Interviewer: The starting design is a nanobody against a DUF6482 family protein from Dongshaea marina.

Target sequence: MQLSQFLNWADHGGHPPCYLMRCAEGLGYALEVEVHHHIEPVIDKKGTPYRFDSLDQAEHFLKKHGIHKAELILSLPYDEMVGEAIQQGEGQQTIPLQF

Starting nanobody: QVQLVESGGGPVEAGGSLRLSCAASGRTFGIAMMAWFRQAPGKEREFLSVLAPVLGTTSIADSVKGRFTMSRDPAKITVYLQMNGLKPEDTAVYYCAAANFLSTSRYYQPEIYQDWGQGTQVTVSS

In silico complex, binder last:
Amino acid sequence: MQLSQFLNWADHGGHPPCYLMRCAEGLGYALEVEVHHHIEPVIDKKGTPYRFDSLDQAEHFLKKHGIHKAELILSLPYDEMVGEAIQQGEGQQTIPLQF
Amino acid sequence: QVQLVESGGGPVEAGGSLRLSCAASGRTFGIAMMAWFRQAPGKEREFLSVLAPVLGTTSIADSVKGRFTMSRDPAKITVYLQMNGLKPEDTAVYYCAAANFLSTSRYYQPEIYQDWGQGTQVTVSS
Repeated sequence: MQLSQFLNWADHGGHPPCYLMRCAEGLGYALEVEVHHHIEPVIDKKGTPYRFDSLDQAEHFLKKHGIHKAELILSLPYDEMVGEAIQQGEGQQTIPLQF
Repeated sequence: QVQLVESGGGPVEAGGSLRLSCAASGRTFGIAMMAWFRQAPGKEREFLSVLAPVLGTTSIADSVKGRFTMSRDPAKITVYLQMNGLKPEDTAVYYCAAANFLSTSRYYQPEIYQDWGQGTQVTVSS
């Protein structure tokens, strides 16, 4: 979804179902949204995923647009779980955010 | 529900140290934040420190920074408040609290925490 569409949805009381995907170390958190029963990235005009350096930045941005909750998506330590996670199909944890 | 039990309070002389413990039981997998607060007689609850167990991050109130440290036992759902350089002004009931969601902008507000211990008294004599 384009950032402009996301913001138009949020600013008109739409309450977009928001997710924050924790990226690899130092790459921060990517903004995602649920649309049509799947989660997709929010992207800028150049097609770049919209990201935050910290959860504090993400909460502040979303709150400014009338959004007061999201789901934080984390992976378990990937380097320890590559073989086991593939076999078991789990390796992801979600934490509710409220702000 | 989460049940929280504080321990380690008591009388201590000024300049002394105490380590408070908070043991959590019940639905502990749903804990996103754990925090320490205190309440002196006639005052509102004061935020001291927060820990986000899964992220491993902590924050501490400026009023006690450098004297108090929050930590956890990763093998148990137990958090600690190490209190050094205690002063008579630190005399209060100390509370442990838990929330089932994470917030970087609201963690210092008592109203976001669903579960509270009964508190442990700390009394610092001069």

Numbering runs sequentially along each chain, without an antibody scheme. How does the nanobody sit?

Designer: Mostly through CDR3. Its Phe101, Leu102 and Ser103 lie along the target's strand from Pro96 to Gln98, Thr104 and Ser105 meet the helix bearing Glu59, and Arg106 rests on the target's Phe99. In CDR2, Val54 and Leu55 touch neighbouring strands. Every structure and outcome here is computed, and none has been tested by experiment.

Interviewer: The first step pairs L55Y with S103H. The binder's Leu55 touches the target's Leu74, and Ser103 hydrogen-bonds to the backbone of Gln98. What happens?

Designer: The variant is far inferior by the score, with no reliable pose. Either ring may be too bulky for its place.

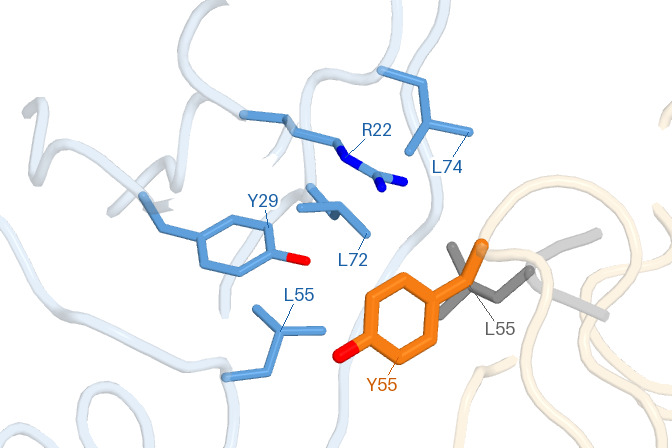
L55Y beside the target's Arg22, Leu72 and Leu74, with the old side chain gray, the new one orange and target residues blue. In every panel, a dashed line is a polar contact in that particular model; the discussion ignores those that don't recur across predictions.

Interviewer: What about S103E with S105W? The binder's serines bond to the target's Gln98 backbone and Glu59, respectively.

Designer: By the score, that is far inferior, and the placement is uncertain. Both hydroxyls disappear, and the added glutamate might be repelled by the target's Glu59.

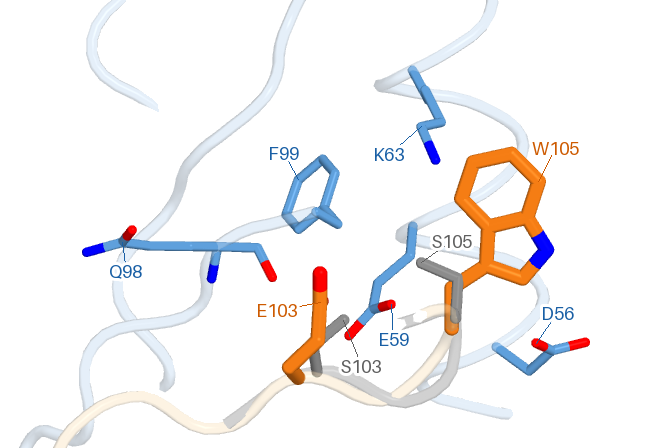
S103E and S105W overlaid on the earlier pose, near the target's Glu59, Lys63 and Gln98.

Interviewer: Next come M33Q, F101Y and T104L. Met33 has no steady contact, Phe101 lies against the target's Pro96 and Gln98, and Thr104 touches its Leu55 and bonds to Asp56 and Glu59.

Designer: Far inferior again. With three swaps and no trustworthy pose, the cause cannot be singled out.

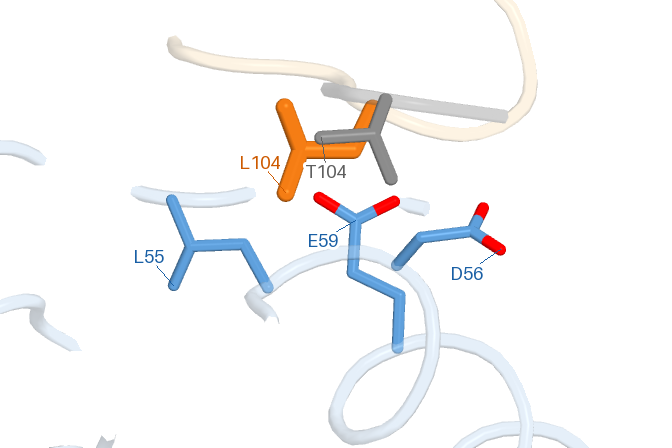
T104L overlaid on the earlier pose, by the target's Leu55, Asp56 and Glu59.

Interviewer: And L102R, S103P and S105H? Leu102 touches the target's Leu97 and pairs backbones with Pro96 and Gln98, while the serines bond to Gln98 and Glu59.

Designer: The score puts this far below the start, and no dependable complex emerges. Arginine brings charge to a greasy patch, and proline could distort the backbone pairing.

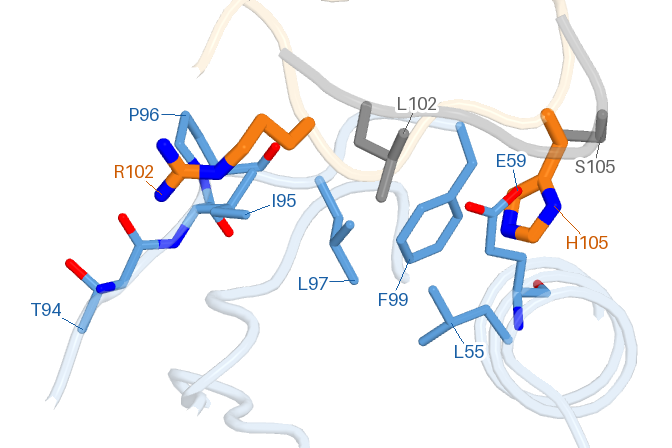
L102R and S105H overlaid on the earlier pose, near the target's Glu59, Ile95 and Leu97.

Interviewer: Take V54A with T104W. Val54 touches the target's Gln93 and Ile95, and Thr104 sits against the helix, bonding to Asp56 and Glu59.

Designer: This is superior by the score and becomes the working design. Ala54 keeps the Ile95 contact. Trp104 rests on the target's Leu55 and retains the backbone bond to Glu59, which Ser103 now bonds to as well and Ser105 presses against. Threonine's side-chain bonds therefore seem dispensable, though the gain could come from either swap.

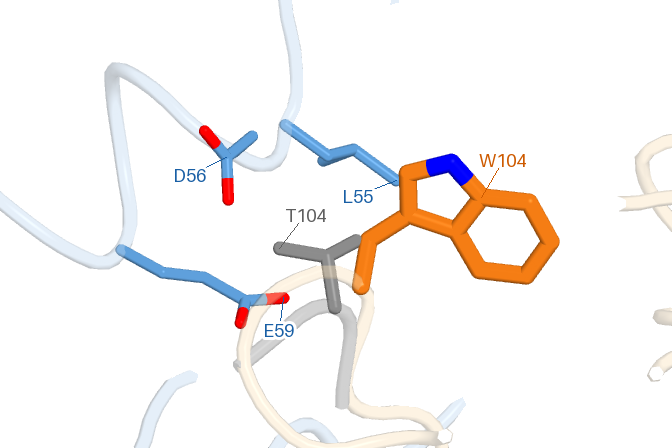
T104W with the target's Leu55, Asp56 and Glu59.

Interviewer: Then G56N, N100H and L102M. The binder's Gly56 has no steady partner, Asn100 grazes the target's Pro96, and Leu102 touches Leu97 while pairing with the strand.

Designer: Superior by the score, so all three carry forward. Met102 keeps the pairing and reaches the target's Leu72 and Ile95 as well as Leu97, and Ser105 gains a bond to Lys63. Asn56 and His100 add no contacts. Flexible methionine plausibly fits the hydrophobic patch better, but it is not tested alone.

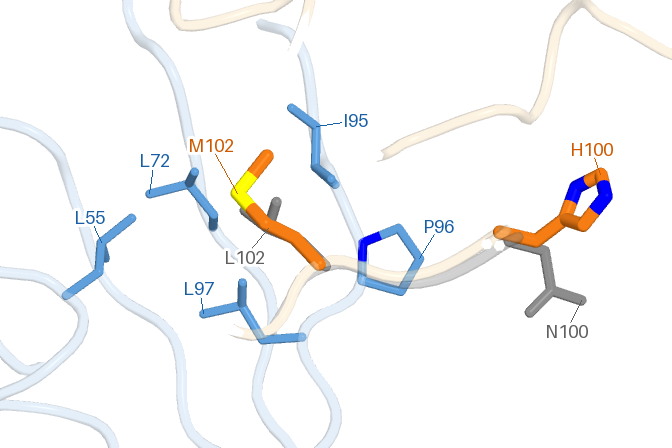
L102M and N100H near the target's Leu72, Ile95, Pro96 and Leu97.

Interviewer: How do F101Y and M102L fare? Phe101 covers the target's Pro96 and Gln98, and Met102 covers that hydrophobic patch.

Designer: They are inferior to the working design by the score. Tyr101 keeps the same partners, but Leu102 misses Leu72. Trp104 also loses a contact with the target's Asp56, and Ser105 its bond to Lys63, suggesting that the loop sits less snugly.

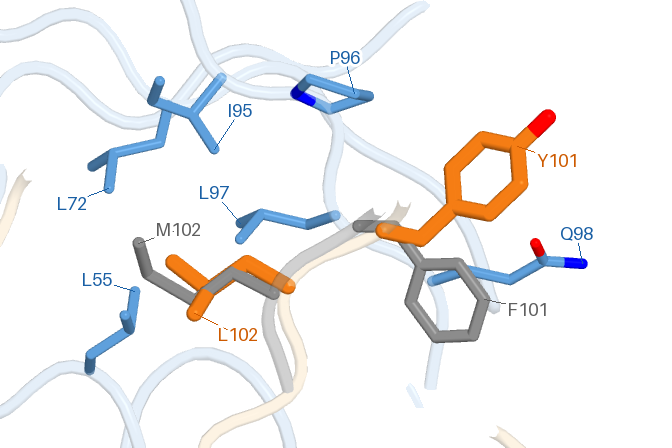
M102L and F101Y near the target's Leu72, Pro96, Leu97 and Gln98.

Interviewer: Suppose F101Y comes with L55D. The binder's Leu55 now touches the target's Leu72 and Leu74, and Phe101 still meets Pro96 and Gln98.

Designer: That pair is also inferior by the score. Asp55 forms a salt bridge with the target's Arg22 but gives up both leucines. Tyr101 holds its contacts, while Ser103 loses its bond to Gln98. The salt bridge apparently cannot offset the losses.

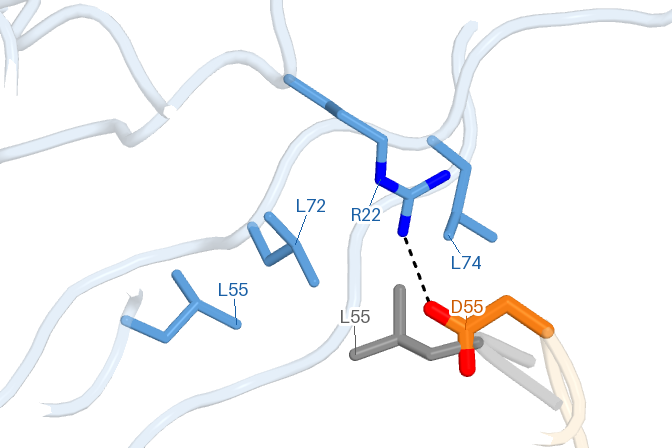
L55D with the target's Arg22, Leu72 and Leu74.

Interviewer: Now A99V and S105T. Ala99 has no steady contact, and Ser105 bonds to the target's Glu59 and Lys63.

Designer: The score ranks this as superior, making it the working design. Thr105 preserves those bonds and also nestles against Asp56 and His60. Threonine keeps the hydroxyl and adds a methyl, which probably fills space along the helix. Val99 makes no steady contact, though it might support the loop.

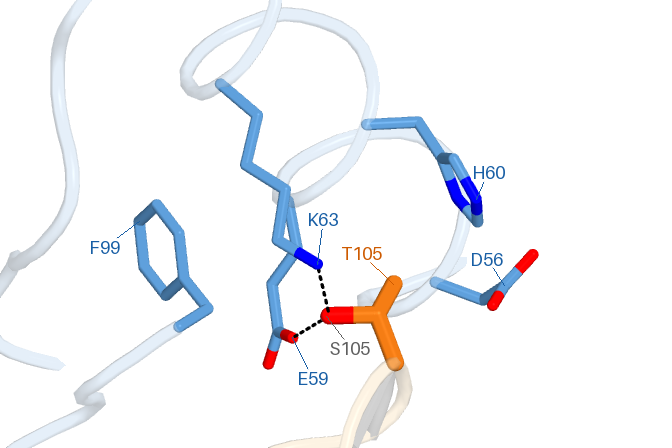
S105T with the target's Asp56, Glu59, His60 and Lys63.

Interviewer: What of L55K with F101Y? The old residues touch the target's Leu72 and Leu74, and its Pro96 and Gln98, respectively.

Designer: Far inferior by the score, with no settled pose. Lysine would put a positive charge beside hydrophobic residues and the target's Arg22, which may be unwelcome.

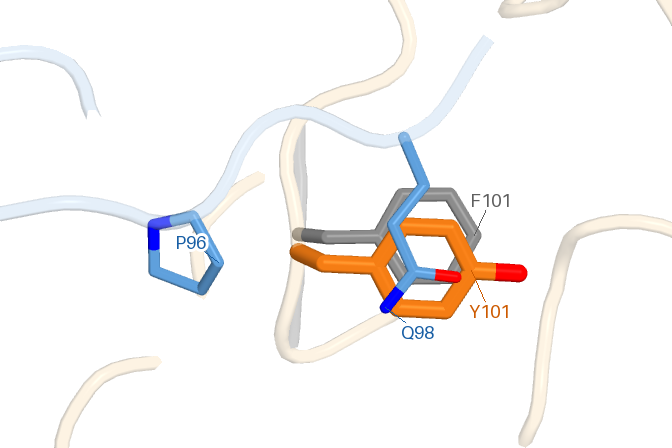
F101Y overlaid on the earlier pose, by the target's Pro96 and Gln98.

Interviewer: Consider L55F and M102Y. The binder's Leu55 meets the target's Leu72 and Leu74, and Met102 now touches Ile95 and Leu97.

Designer: The result is far inferior. Phe55 trades Leu74 for the target's Leu55 and Ile95, keeping Leu72. Tyr102 retains the backbone pairing and Leu97 but loses Ile95, and Thr105 lets go of Lys63. Two rigid rings may crowd a patch that suits more pliable chains.

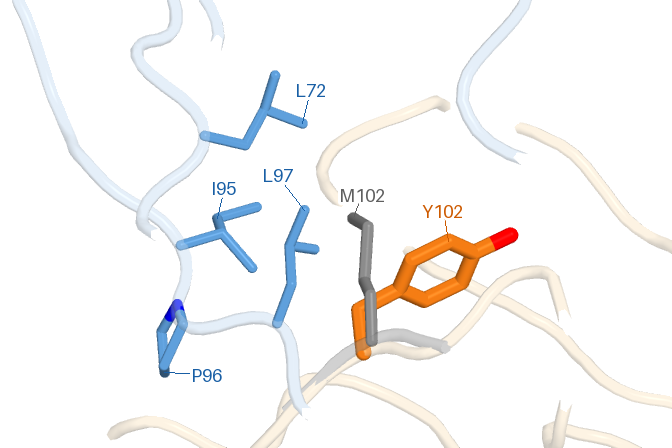
M102Y with the target's Leu72, Ile95, Pro96 and Leu97.

Interviewer: And F101S with M102L, where Phe101 lies on the target's Pro96 and Gln98, and Met102 on Ile95 and Leu97?

Designer: By the score, far inferior. Leu102 keeps methionine's partners, but Ser101 reaches only Pro96. The binder's Leu55 loses Leu72, and Ser103 its bond to Gln98. The ring likely helps seat the loop on the strand.

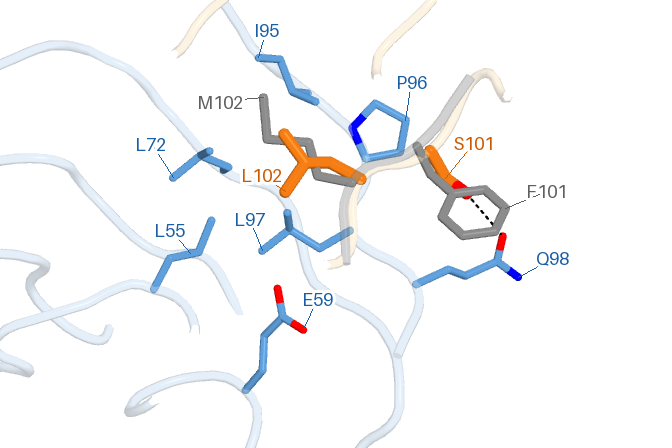
M102L and F101S near the target's Ile95, Pro96, Leu97 and Gln98.

Interviewer: Next are F101E and S103R. Phe101 rests on that strand, and Ser103 bonds to the target's Glu59 and Gln98 backbone.

Designer: This variant is far inferior and has no credible pose. Arginine could in principle pair with Glu59, but may not fit where serine links helix and strand. Glutamate also lacks the ring's flat surface.

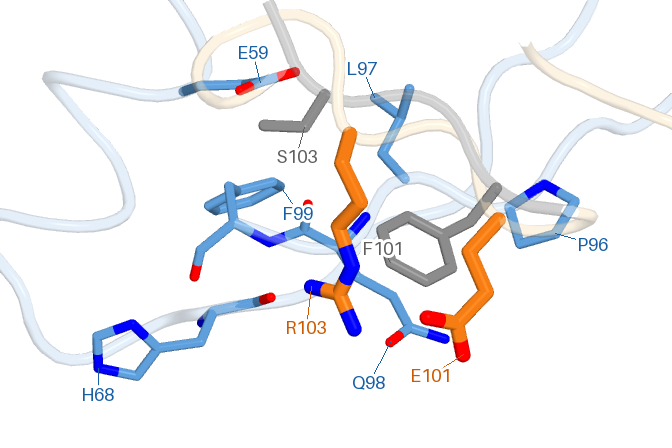
S103R and F101E overlaid on the earlier pose, near the target's Glu59, Pro96 and Gln98.

Interviewer: How about L55I and T105G? The binder's Leu55 touches the target's Leu72 and Leu74, while Thr105 lies on the helix, bonding to Glu59 and Lys63.

Designer: Far inferior by the score, and the pose shifts. Ile55 leaves both leucines and makes a backbone bond to Arg22, while Gly105 keeps only its backbone bond to Glu59. Ala54 settles on Ile95, but Ser103 loses Glu59 and Trp104 loses Asp56. Removing threonine's side chain probably loosens the hold on the helix, and isoleucine's branching may also matter.

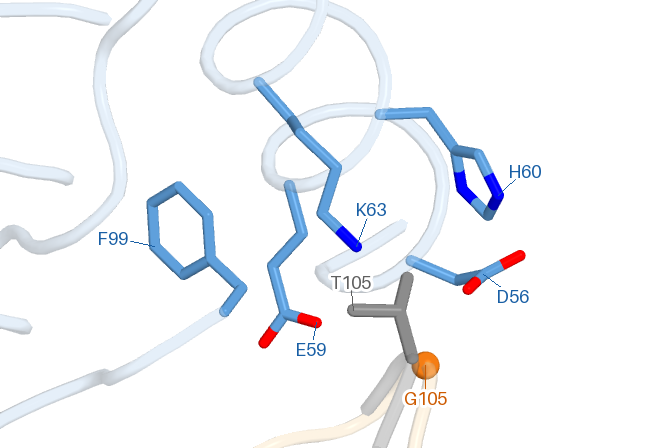
T105G with the target's Asp56, Glu59, His60 and Lys63.

Interviewer: Then L55E, F101S and T105D, replacing the binder's contacts with the target's leucine pair, its Pro96 and Gln98, and its helix.

Designer: The score is far inferior, and no convincing complex forms. Aspartate would face the acidic Asp56 and Glu59, while the other swaps remove hydrophobic surface. Any of these could contribute.

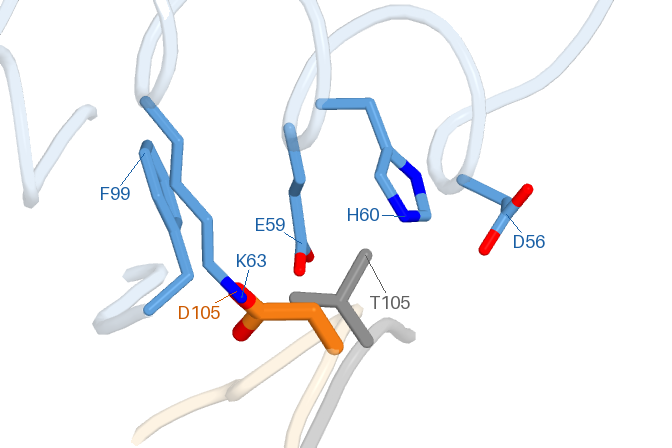
T105D overlaid on the earlier pose, by the target's Asp56, Glu59 and Lys63.

Interviewer: What do A32L and F101Q do? Ala32, in CDR1, brushes the target's Ile95, and Phe101 covers Pro96 and Gln98.

Designer: They leave the design far inferior, without a reliable pose. Leucine may lack room, or glutamine may be a poor substitute for the ring.

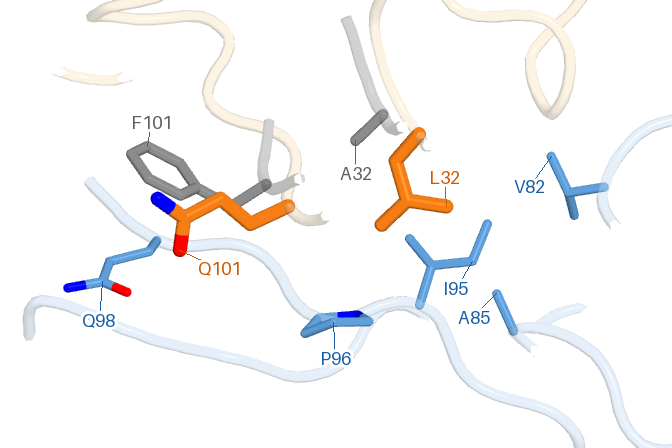
F101Q and A32L near the target's Ile95, Pro96 and Gln98.

Interviewer: And A32L with A54D and F101Y? Both alanines skim the target's Ile95, Ala54 also skims Leu74 and Gln93, and Phe101 has its usual partners.

Designer: Again far inferior by the score, with the placement unresolved. Aspartate near hydrophobic residues is one possible cause, and crowding at position 32 is another.

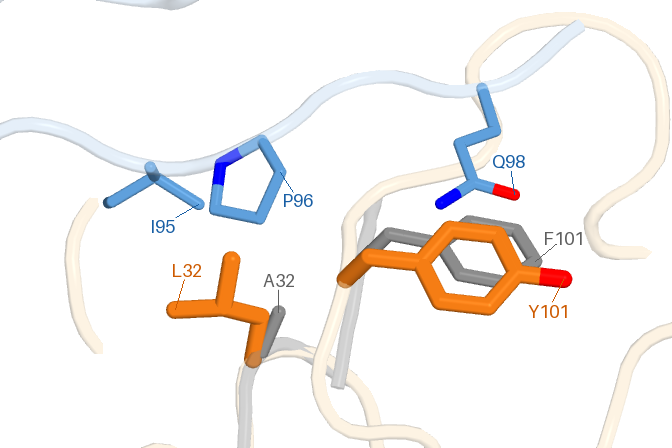
F101Y and A32L overlaid on the earlier pose, near the target's Ile95, Pro96 and Gln98.

Interviewer: Take T105K and R106K. Thr105 bonds to the target's Glu59 and Lys63, and Arg106 leans on Phe99.

Designer: That proves far inferior, with no clear pose. Lys105 might be repelled by the target's Lys63, and Lys106 lacks arginine's flat end for lying against a ring.

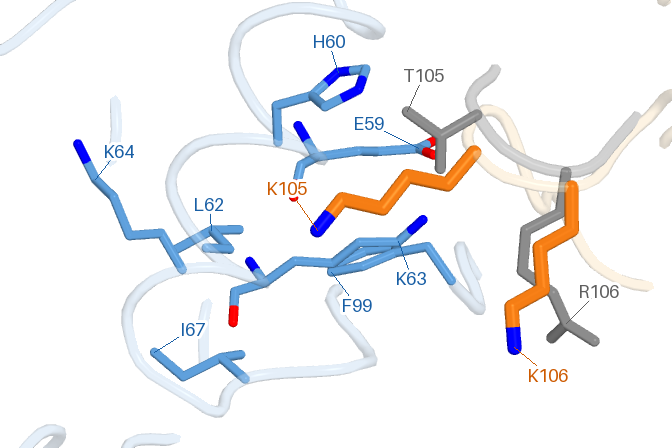
T105K and R106K overlaid on the earlier pose, near the target's Glu59, Lys63 and Phe99.

Interviewer: What about L55M and F101L, at the contacts with the target's Leu72 and Leu74, and its Pro96 and Gln98?

Designer: The score rates them far inferior, and the pose is unreliable. Both swaps stay hydrophobic, so shape may matter too, though no contacts are available to explain it.

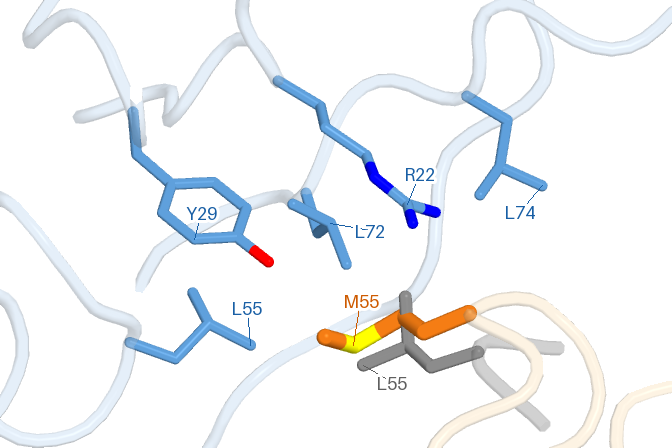
L55M with the target's Arg22, Leu72 and Leu74.

Interviewer: Which design is best overall?

Designer: The one carrying V54A, G56N, A99V, N100H, L102M, T104W and S105T. It is far superior to the start by the score, and its interface is predicted with confidence.

Final nanobody: QVQLVESGGGPVEAGGSLRLSCAASGRTFGIAMMAWFRQAPGKEREFLSVLAPALNTTSIADSVKGRFTMSRDPAKITVYLQMNGLKPEDTAVYYCAAVHFMSWTRYYQPEIYQDWGQGTQVTVSS

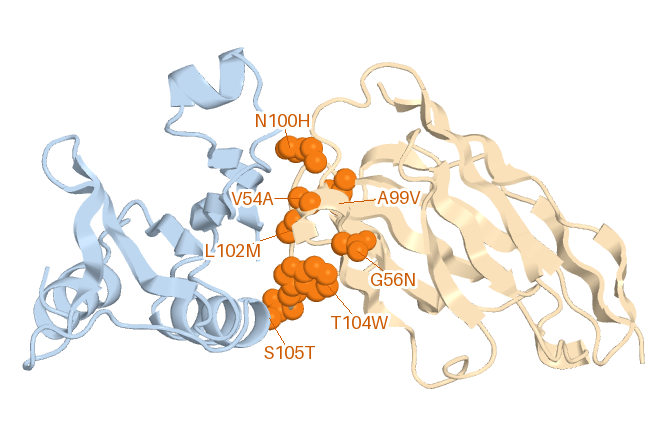
The final complex, with the target pale blue, the binder pale orange and side chains that differ from the start as orange spheres.

Interviewer: So what does this target want?

Designer: The predictions favor a CDR3 that spans strand and helix. On the strand, that means phenylalanine at 101 over the target's Pro96 and Gln98, and methionine at 102, pairing backbones while covering Ile95 and Leu97. A small hydroxyl at 103 links Gln98 to Glu59. On the helix, they favor tryptophan at 104 against the target's Leu55 and Asp56, and threonine at 105 bonding to Glu59 and Lys63. Arginine at 106 covers Phe99, and the binder's Leu55 in CDR2 meets Leu72 and Leu74.

They disfavor charge on the hydrophobic patches, bulk at 103 or 105, and replacing the binder's Leu55 or Phe101, even conservatively. Since swaps always come in groups, these preferences for individual positions remain inferences.